# Fitting a minibinder to a Thermococcus pentapeptide repeat protein

A tryptophan, the only one in the target's sequence, lies in a binding site made mostly of loops and a short stretch of strand. The target is a pentapeptide repeat-containing protein from an unclassified Thermococcus, and the binder is a helical miniprotein of 93 residues. The structures and effects described here are a model's predictions, unverified by experiment.

Target sequence: MRCTYEYRHSLKECPREAIEGLPYCLFHLPDGGKDFSGGENLSGEDLEEAYLSEANLNNANLSEANLRHADLSDSNLDGGADLSWAILMGADLSGASARKTDFTRANLEEADLSGLR

Starting binder: DVDPAAVQEVAAEIKAASPGEKPGLFHAFLEEVARELGEEDIDEAIQLVSLQLNARGVPPEDLERILALLREGGYDEYPDYQAFAETVEHMKQ

Predicted structure:
Amino acid sequence: MRCTYEYRHSLKECPREAIEGLPYCLFHLPDGGKDFSGGENLSGEDLEEAYLSEANLNNANLSEANLRHADLSDSNLDGGADLSWAILMGADLSGASARKTDFTRANLEEADLSGLR
Amino acid sequence: DVDPAAVQEVAAEIKAASPGEKPGLFHAFLEEVARELGEEDIDEAIQLVSLQLNARGVPPEDLERILALLREGGYDEYPDYQAFAETVEHMKQ
């Protein structure tokens, strides 16, 4: 069954499979604390409006990802996480940790960086 | 925490200063930011300043002024200076 997430800033549909028994894919489930510390490769992924609050993205590859309006609040992006070329327009990075994170050529316009470390 | 309004105000104060005083004023600001981060990481301060300016939509011509001040202060060999410079060049395209 496909993810039924209704985007707030776009008219597109999420192409991902919903988690069994739930209406949304992993990225649109509103659960905090998702763990991607196992070296998940999310490069180039469409993560628009993803719910990644409190996620562990230590050393994750998010290069070229679409993270427009994603919720990355209080997430861990340390450990050399790669956000180069990422689209972070309007993303919520408040309270996130981003030590040694690569933001080269990322677009952060209107992102919330309050409390970013 | 780096306040983007404070970064823009420091830039305005540097604009009013004499040419010989401009690099020193900006360096003092960077050292203050680094001190708030634990006093050991100027590169991290450069990164946070650059990200805040990016998020605020500061035009590339103003970002070039910040890069010039960083270069005059000898910060152009820091990894986050290079990342900032590449990002500003990308914004112009």

At the start, the binder's helix 3 lies along the target's Phe103, Leu108, Leu113 and Leu116, while helix 5 meets the target's Trp85, Thr104 and Arg105. Each step makes one change to the parent sequence, meaning the best design so far, and is compared with it.

## The hydrophobic patch and Arg105

In which direction does A55L push predicted binding? Sharply downward. Ala55, in the binder's helix 3, rests against the target's Leu108 and Leu113 and makes a backbone-to-backbone hydrogen bond with its Glu110. With leucine, the model cannot place the binder reliably. A small side chain probably makes this close approach of backbones easier.

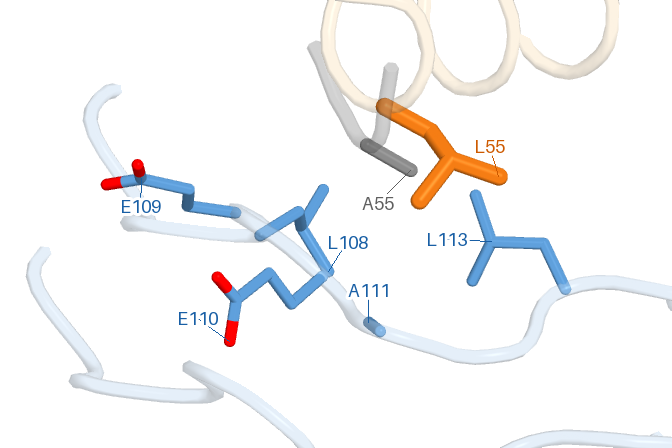
A55L near the target's Leu108, Glu110 and Leu113, with the old side chain in gray, the new one in orange and target residues in blue. These views use one predicted model apiece and draw its polar contacts as dashes; only those that persist from model to model count as bonds in the text.

What happens to predicted affinity with L51F? It falls steeply. The binder's Leu51, one turn earlier, nestles against the target's Phe103 and Leu108, and the variant has no dependable binding position. Phenylalanine is also hydrophobic, so the likely difficulty is shape: a rigid ring replaces a forked aliphatic tip.

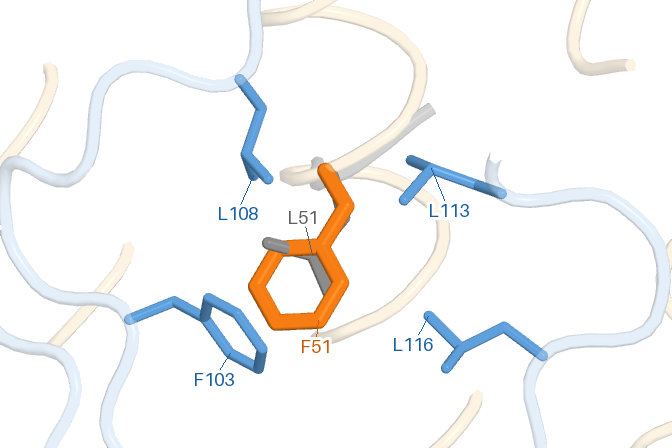
L51F among the target's Phe103, Leu108, Leu113 and Leu116.

Does E86F make the modelled association less stable? Yes, much less. Glu86, in the binder's helix 5, lies against the target's Thr104 and forms a salt bridge with its Arg105. Phenylalanine has no charge to offer the arginine, which may be why the complex becomes uncertain.

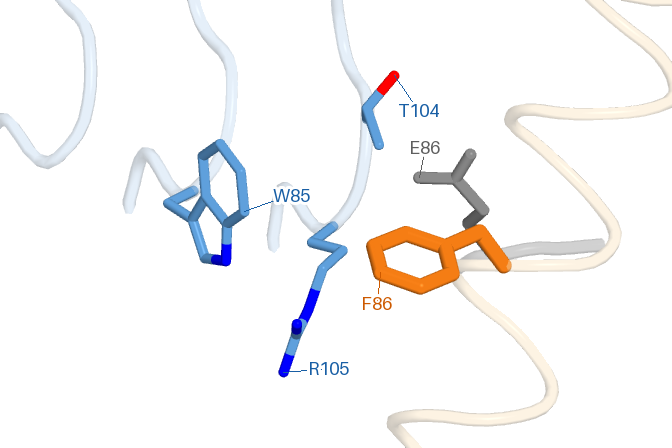
E86F beside the target's Trp85, Thr104 and Arg105.

Is the T87N variant predicted to be better, worse or tied? Worse. The binder's Thr87 leans on the target's Arg105 and hydrogen-bonds to its backbone, whereas asparagine only grazes Arg105 and Ala106. Both side chains are polar, but threonine seems to hold its bonding group at the more useful reach.

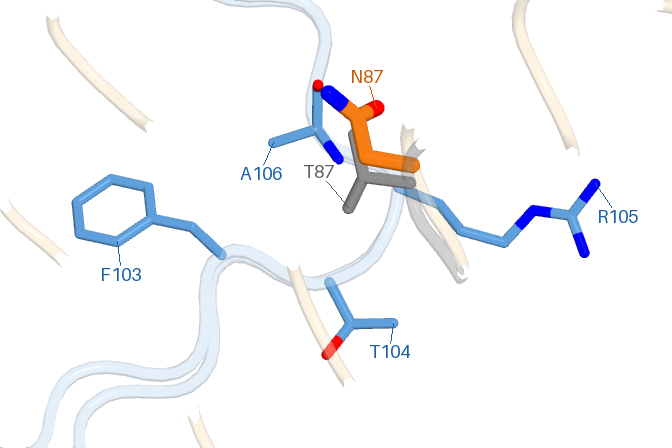
T87N near the target's Thr104, Arg105 and Ala106.

Which way does L48Y move expected binding? Far downward. Leu48, in the binder's helix 3, meets Leu116 in the target's strand, and with tyrosine no trustworthy arrangement emerges. A larger ring ending in a hydroxyl is plausibly a poor substitute in this leucine-to-leucine contact.

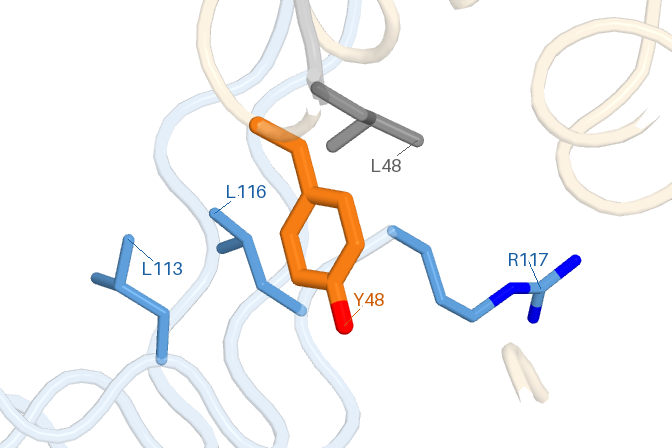
L48Y laid onto the parent's pose, near the target's Leu113, Leu116 and Arg117.

## Contacts along the target's loops

How does computed affinity respond to N54P? It falls. The binder's Asn54 hydrogen-bonds to the backbone of the target's Ala106 and Leu108 and also lies against Leu108. The proline variant cannot be positioned with confidence. Proline lacks the side-chain amide and tends to disrupt helices, and either could contribute.

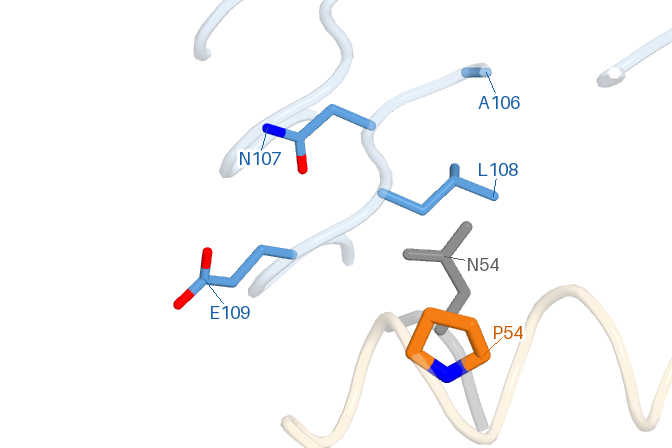
N54P beside the target's loop from Ala106 to Glu109.

Is the association predicted to become less stable with A83N? Yes, it loses stability. Ala83, in the binder's helix 5, just brushes the target's Thr104, and asparagine turns that into a hydrogen bond. The binder's Glu39 also gains a salt bridge with the target's Arg99. These gains do not explain the decline, and they show that added contacts need not improve a design.

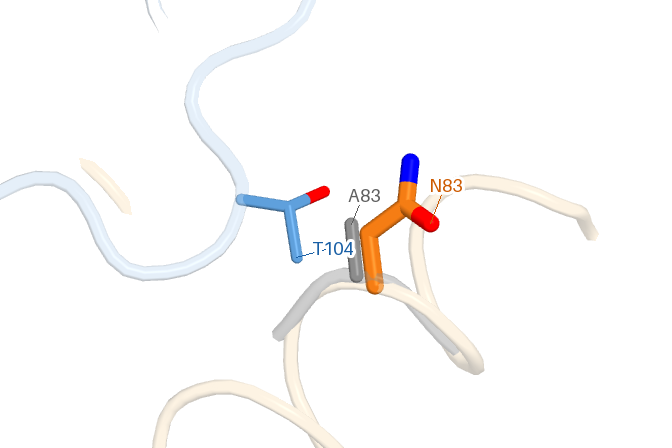
A83N next to the target's Thr104.

Does E86Y come out better, worse or level in predicted binding? Far worse. The binder again gives up the glutamate that touches the target's Thr104 and pairs with its Arg105, and again has no reliable placement. Tyrosine's hydroxyl does not rescue the ring, suggesting that this position needs negative charge, a slimmer side chain, or both.

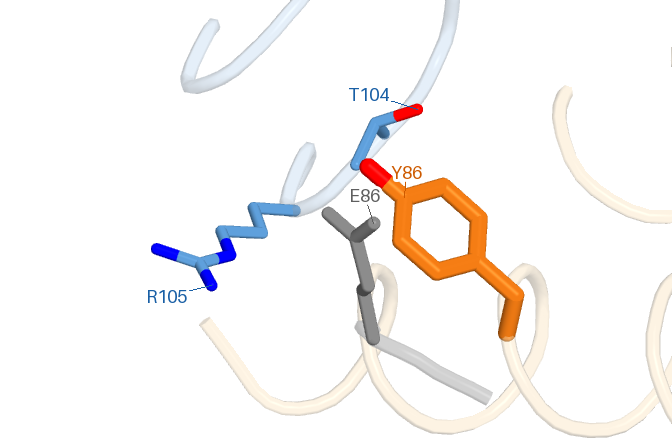
E86Y laid onto the parent's pose, beside the target's Thr104 and Arg105.

Where does A55K send modelled binding? Downward, though less far than leucine does. Alanine's contacts with the target's Leu108, Leu113 and Glu110 give way to an uncertain complex. Lysine and leucine differ in charge but both outsize alanine, so size may be their shared cost.

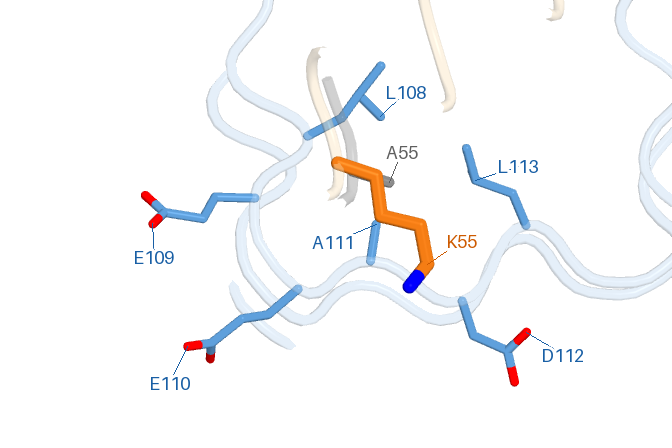
A55K near the target's loop from Leu108 to Leu113.

What does Q47S do to predicted affinity? It lowers it. Gln47, in the binder's helix 3, reaches the backbone of the target's Thr101 with a hydrogen bond, while serine keeps no lasting contact. It is probably too short to span the gap.

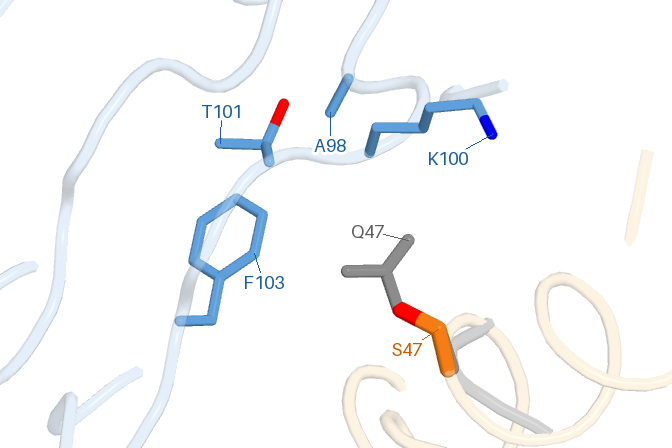
Q47S near the target's Ala98, Lys100, Thr101 and Phe103.

## Around Leu113, Arg99 and Leu108

Does Q52H destabilize the modelled association? No, it becomes more stable. Histidine sits against the target's Leu113, as the binder's glutamine did, and its flat ring may cover the leucine better while staying polar. Elsewhere, the binder's Glu39 gains a salt bridge with the target's Arg99, and its Leu51 loses touch with the target's Leu108, so the cause is not certain. This is the first change to enter the parent sequence.

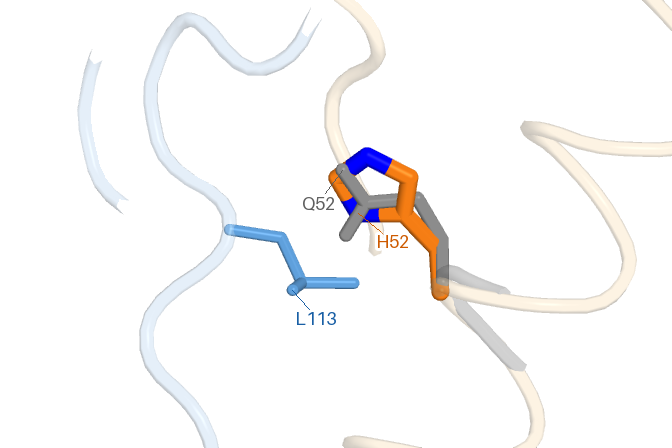
Q52H beside the target's Leu113.

Is L51Q expected to bind better, worse or equally well? Much worse. In the new parent, the binder's Leu51 still rests on the target's Phe103, but with glutamine the model finds no convincing fit. A polar amide likely suits this greasy surface poorly.

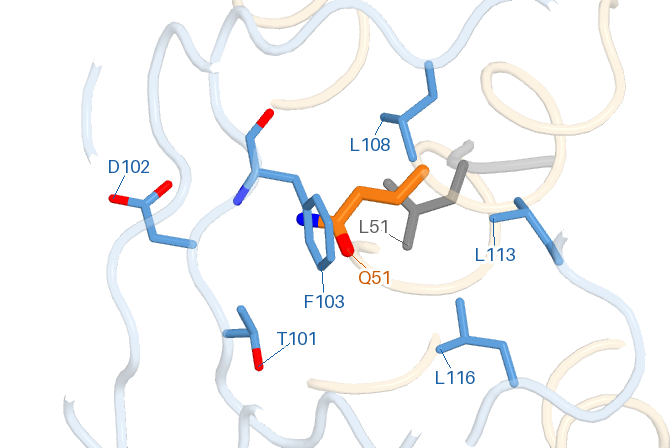
L51Q laid onto the parent's pose, near the target's Phe103, Leu108, Leu113 and Leu116.

In which direction does E39Q shift predicted binding? Steeply downward. Glu39, in the binder's helix 3, forms salt bridges with the target's Arg99 and Arg117, and glutamine holds no stable contact. Since the two side chains are nearly the same shape, the lost negative charge is the likely cause.

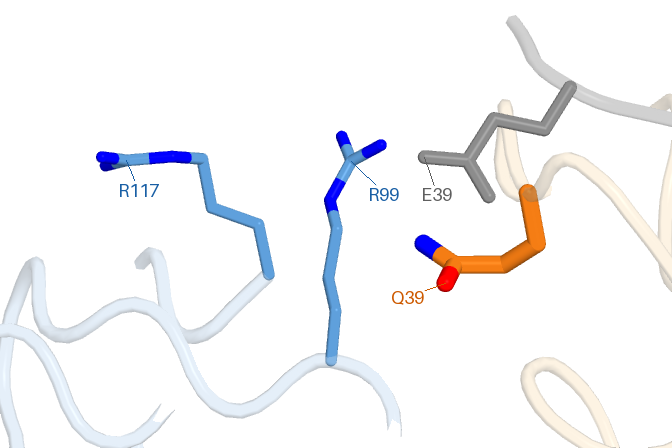
E39Q near the target's Arg99 and Arg117.

How does expected affinity change with N54W? It drops a long way. Tryptophan spreads over the target's Ala106, Asn107 and Leu108, and the binder's Leu51 regains Leu108, but asparagine's hydrogen bonds to the target's backbone disappear. Together with the proline result, this suggests that a compact polar residue suits the position better than a hydrophobic ring.

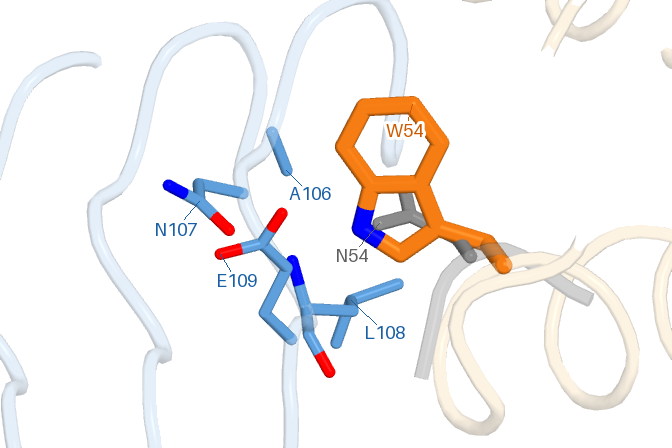
N54W beside the target's Ala106, Asn107, Leu108 and Glu109.

## The rim and center of the interface

Is the modelled complex less stable with D41A? No, it gains stability. Asp41, in the binder's helix 3, forms a salt bridge with the target's Lys100, while alanine makes no persistent contact. The gain may come from adjustments elsewhere. The binder's Asp1 trades a hydrogen bond to the backbone of the target's Gly115 for a salt bridge with Arg99, which the binder's Glu39 releases. The binder's Pro4 settles on Gly115, and its Leu51 returns to the target's Leu108. D41A joins Q52H in the parent sequence.

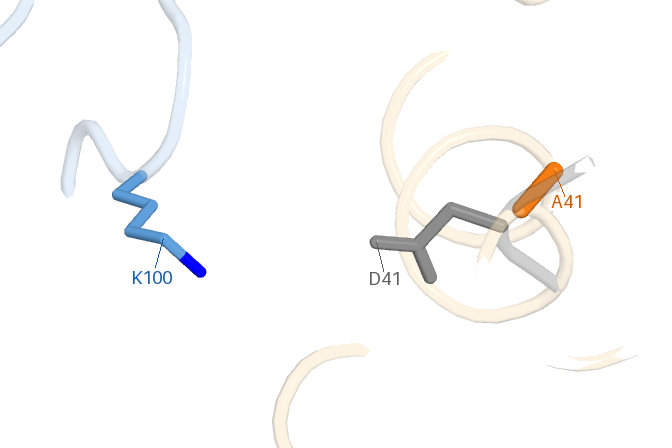
D41A near the target's Lys100.

Would the L51I variant be predicted better, worse or tied? Far worse. The binder's leucine touches the target's Phe103 and Leu108, whereas isoleucine keeps only Phe103 and the binder sits in a different pose. The two are isomers, but isoleucine branches closer to the backbone. With phenylalanine and glutamine also faring badly, leucine's particular shape appears to matter along with its hydrophobicity.

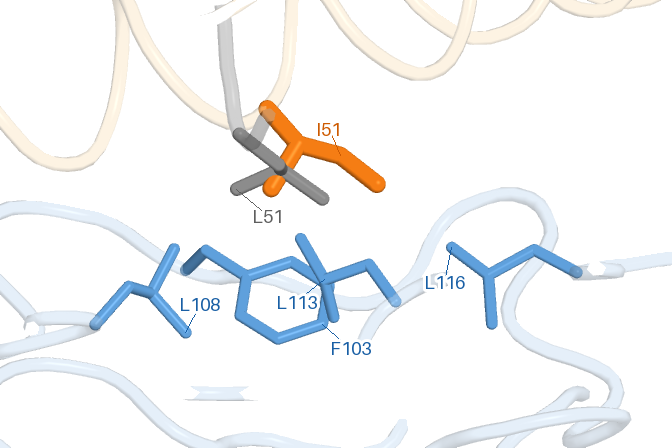
L51I among the target's Phe103, Leu108, Leu113 and Leu116.

Which way does A55K push computed binding in the present parent sequence? Downward. This time lysine retains alanine's contacts with the target's Leu108, Leu113 and Glu110, and adds a hydrogen bond to the backbone of its Ala111. A long side chain can therefore be accommodated, and the contacts do not explain the loss. Strain or the cost of ordering a flexible chain is a possibility.

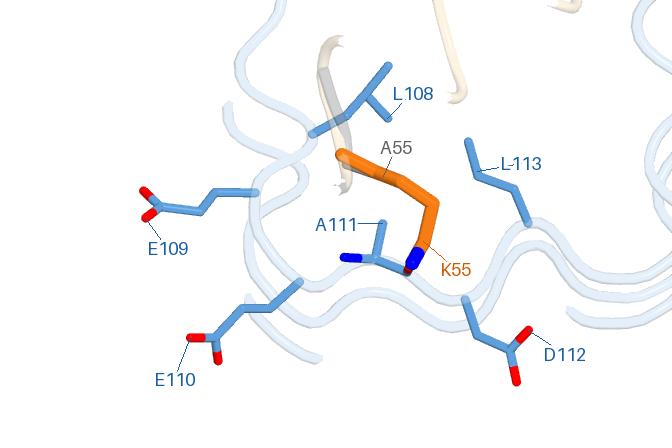
A55K in the later parent, near the target's Leu108, Glu110, Ala111 and Leu113.

What becomes of predicted affinity with M91R? It rises. Neither methionine nor arginine at this position in the binder's helix 5 has a sustained contact with the target. The binder's Gln8 comes to rest on the target's Ser114, while its Asn54 loses the hydrogen bond to the target's Ala106 and the packing against Leu108. Any benefit seems indirect, and these shifts do not clearly account for it. The change is kept.

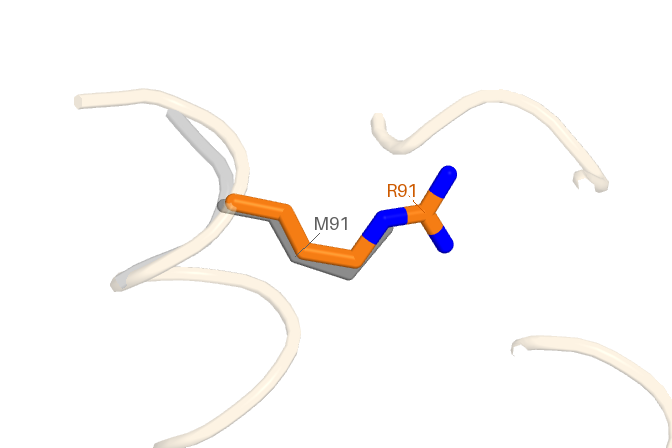
M91R, with no target residue close enough to be drawn.

## The whole interface

The best design carries Q52H, D41A and M91R. It is predicted to bind far better than the starting design, with a confidently modelled interface.

Final binder: DVDPAAVQEVAAEIKAASPGEKPGLFHAFLEEVARELGEEAIDEAIQLVSLHLNARGVPPEDLERILALLREGGYDEYPDYQAFAETVEHRKQ

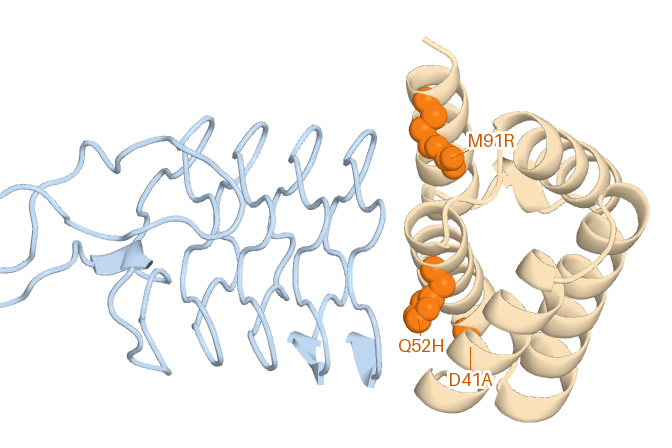
The final complex, with the target in pale blue, the binder in pale orange and the changed side chains as orange spheres.

The predictions favor a closely fitted helix 3 over the target's hydrophobic patch. The binder's Leu48 meets the target's Leu116, Leu51 meets Phe103 and Leu108, and the small Ala55 lies against Leu108 and Leu113 while bonding to the backbone of Glu110. Histidine is preferred to glutamine at binder position 52, where in the final design it both covers the target's Leu113 and hydrogen-bonds to its backbone.

Around this patch, they favor polar side chains of suitable reach and charge. The binder's Gln47 bonds to the backbone of the target's Thr101. The target's Arg105 is held by the binder's Glu86, Thr87 and His90, and that histidine also touches the target's Trp85. The binder's Asp1, Pro4 and Gln8 engage the target's Arg99, Ser114 and Gly115, though none is tested directly. Binder positions 39 and 54 do better as glutamate and asparagine than with the replacements tried, although neither is among the final design's main contacts. Alanine is favored at 41 and arginine at 91, apparently for indirect reasons.

The predictions argue against aromatic rings at binder positions 48, 51, 54 and 86, proline at 54, longer side chains at 55, a short one at 47, and asparagine at 83 or 87. Even conservative swaps, such as isoleucine at 51 or glutamine at 39, carry a large predicted cost.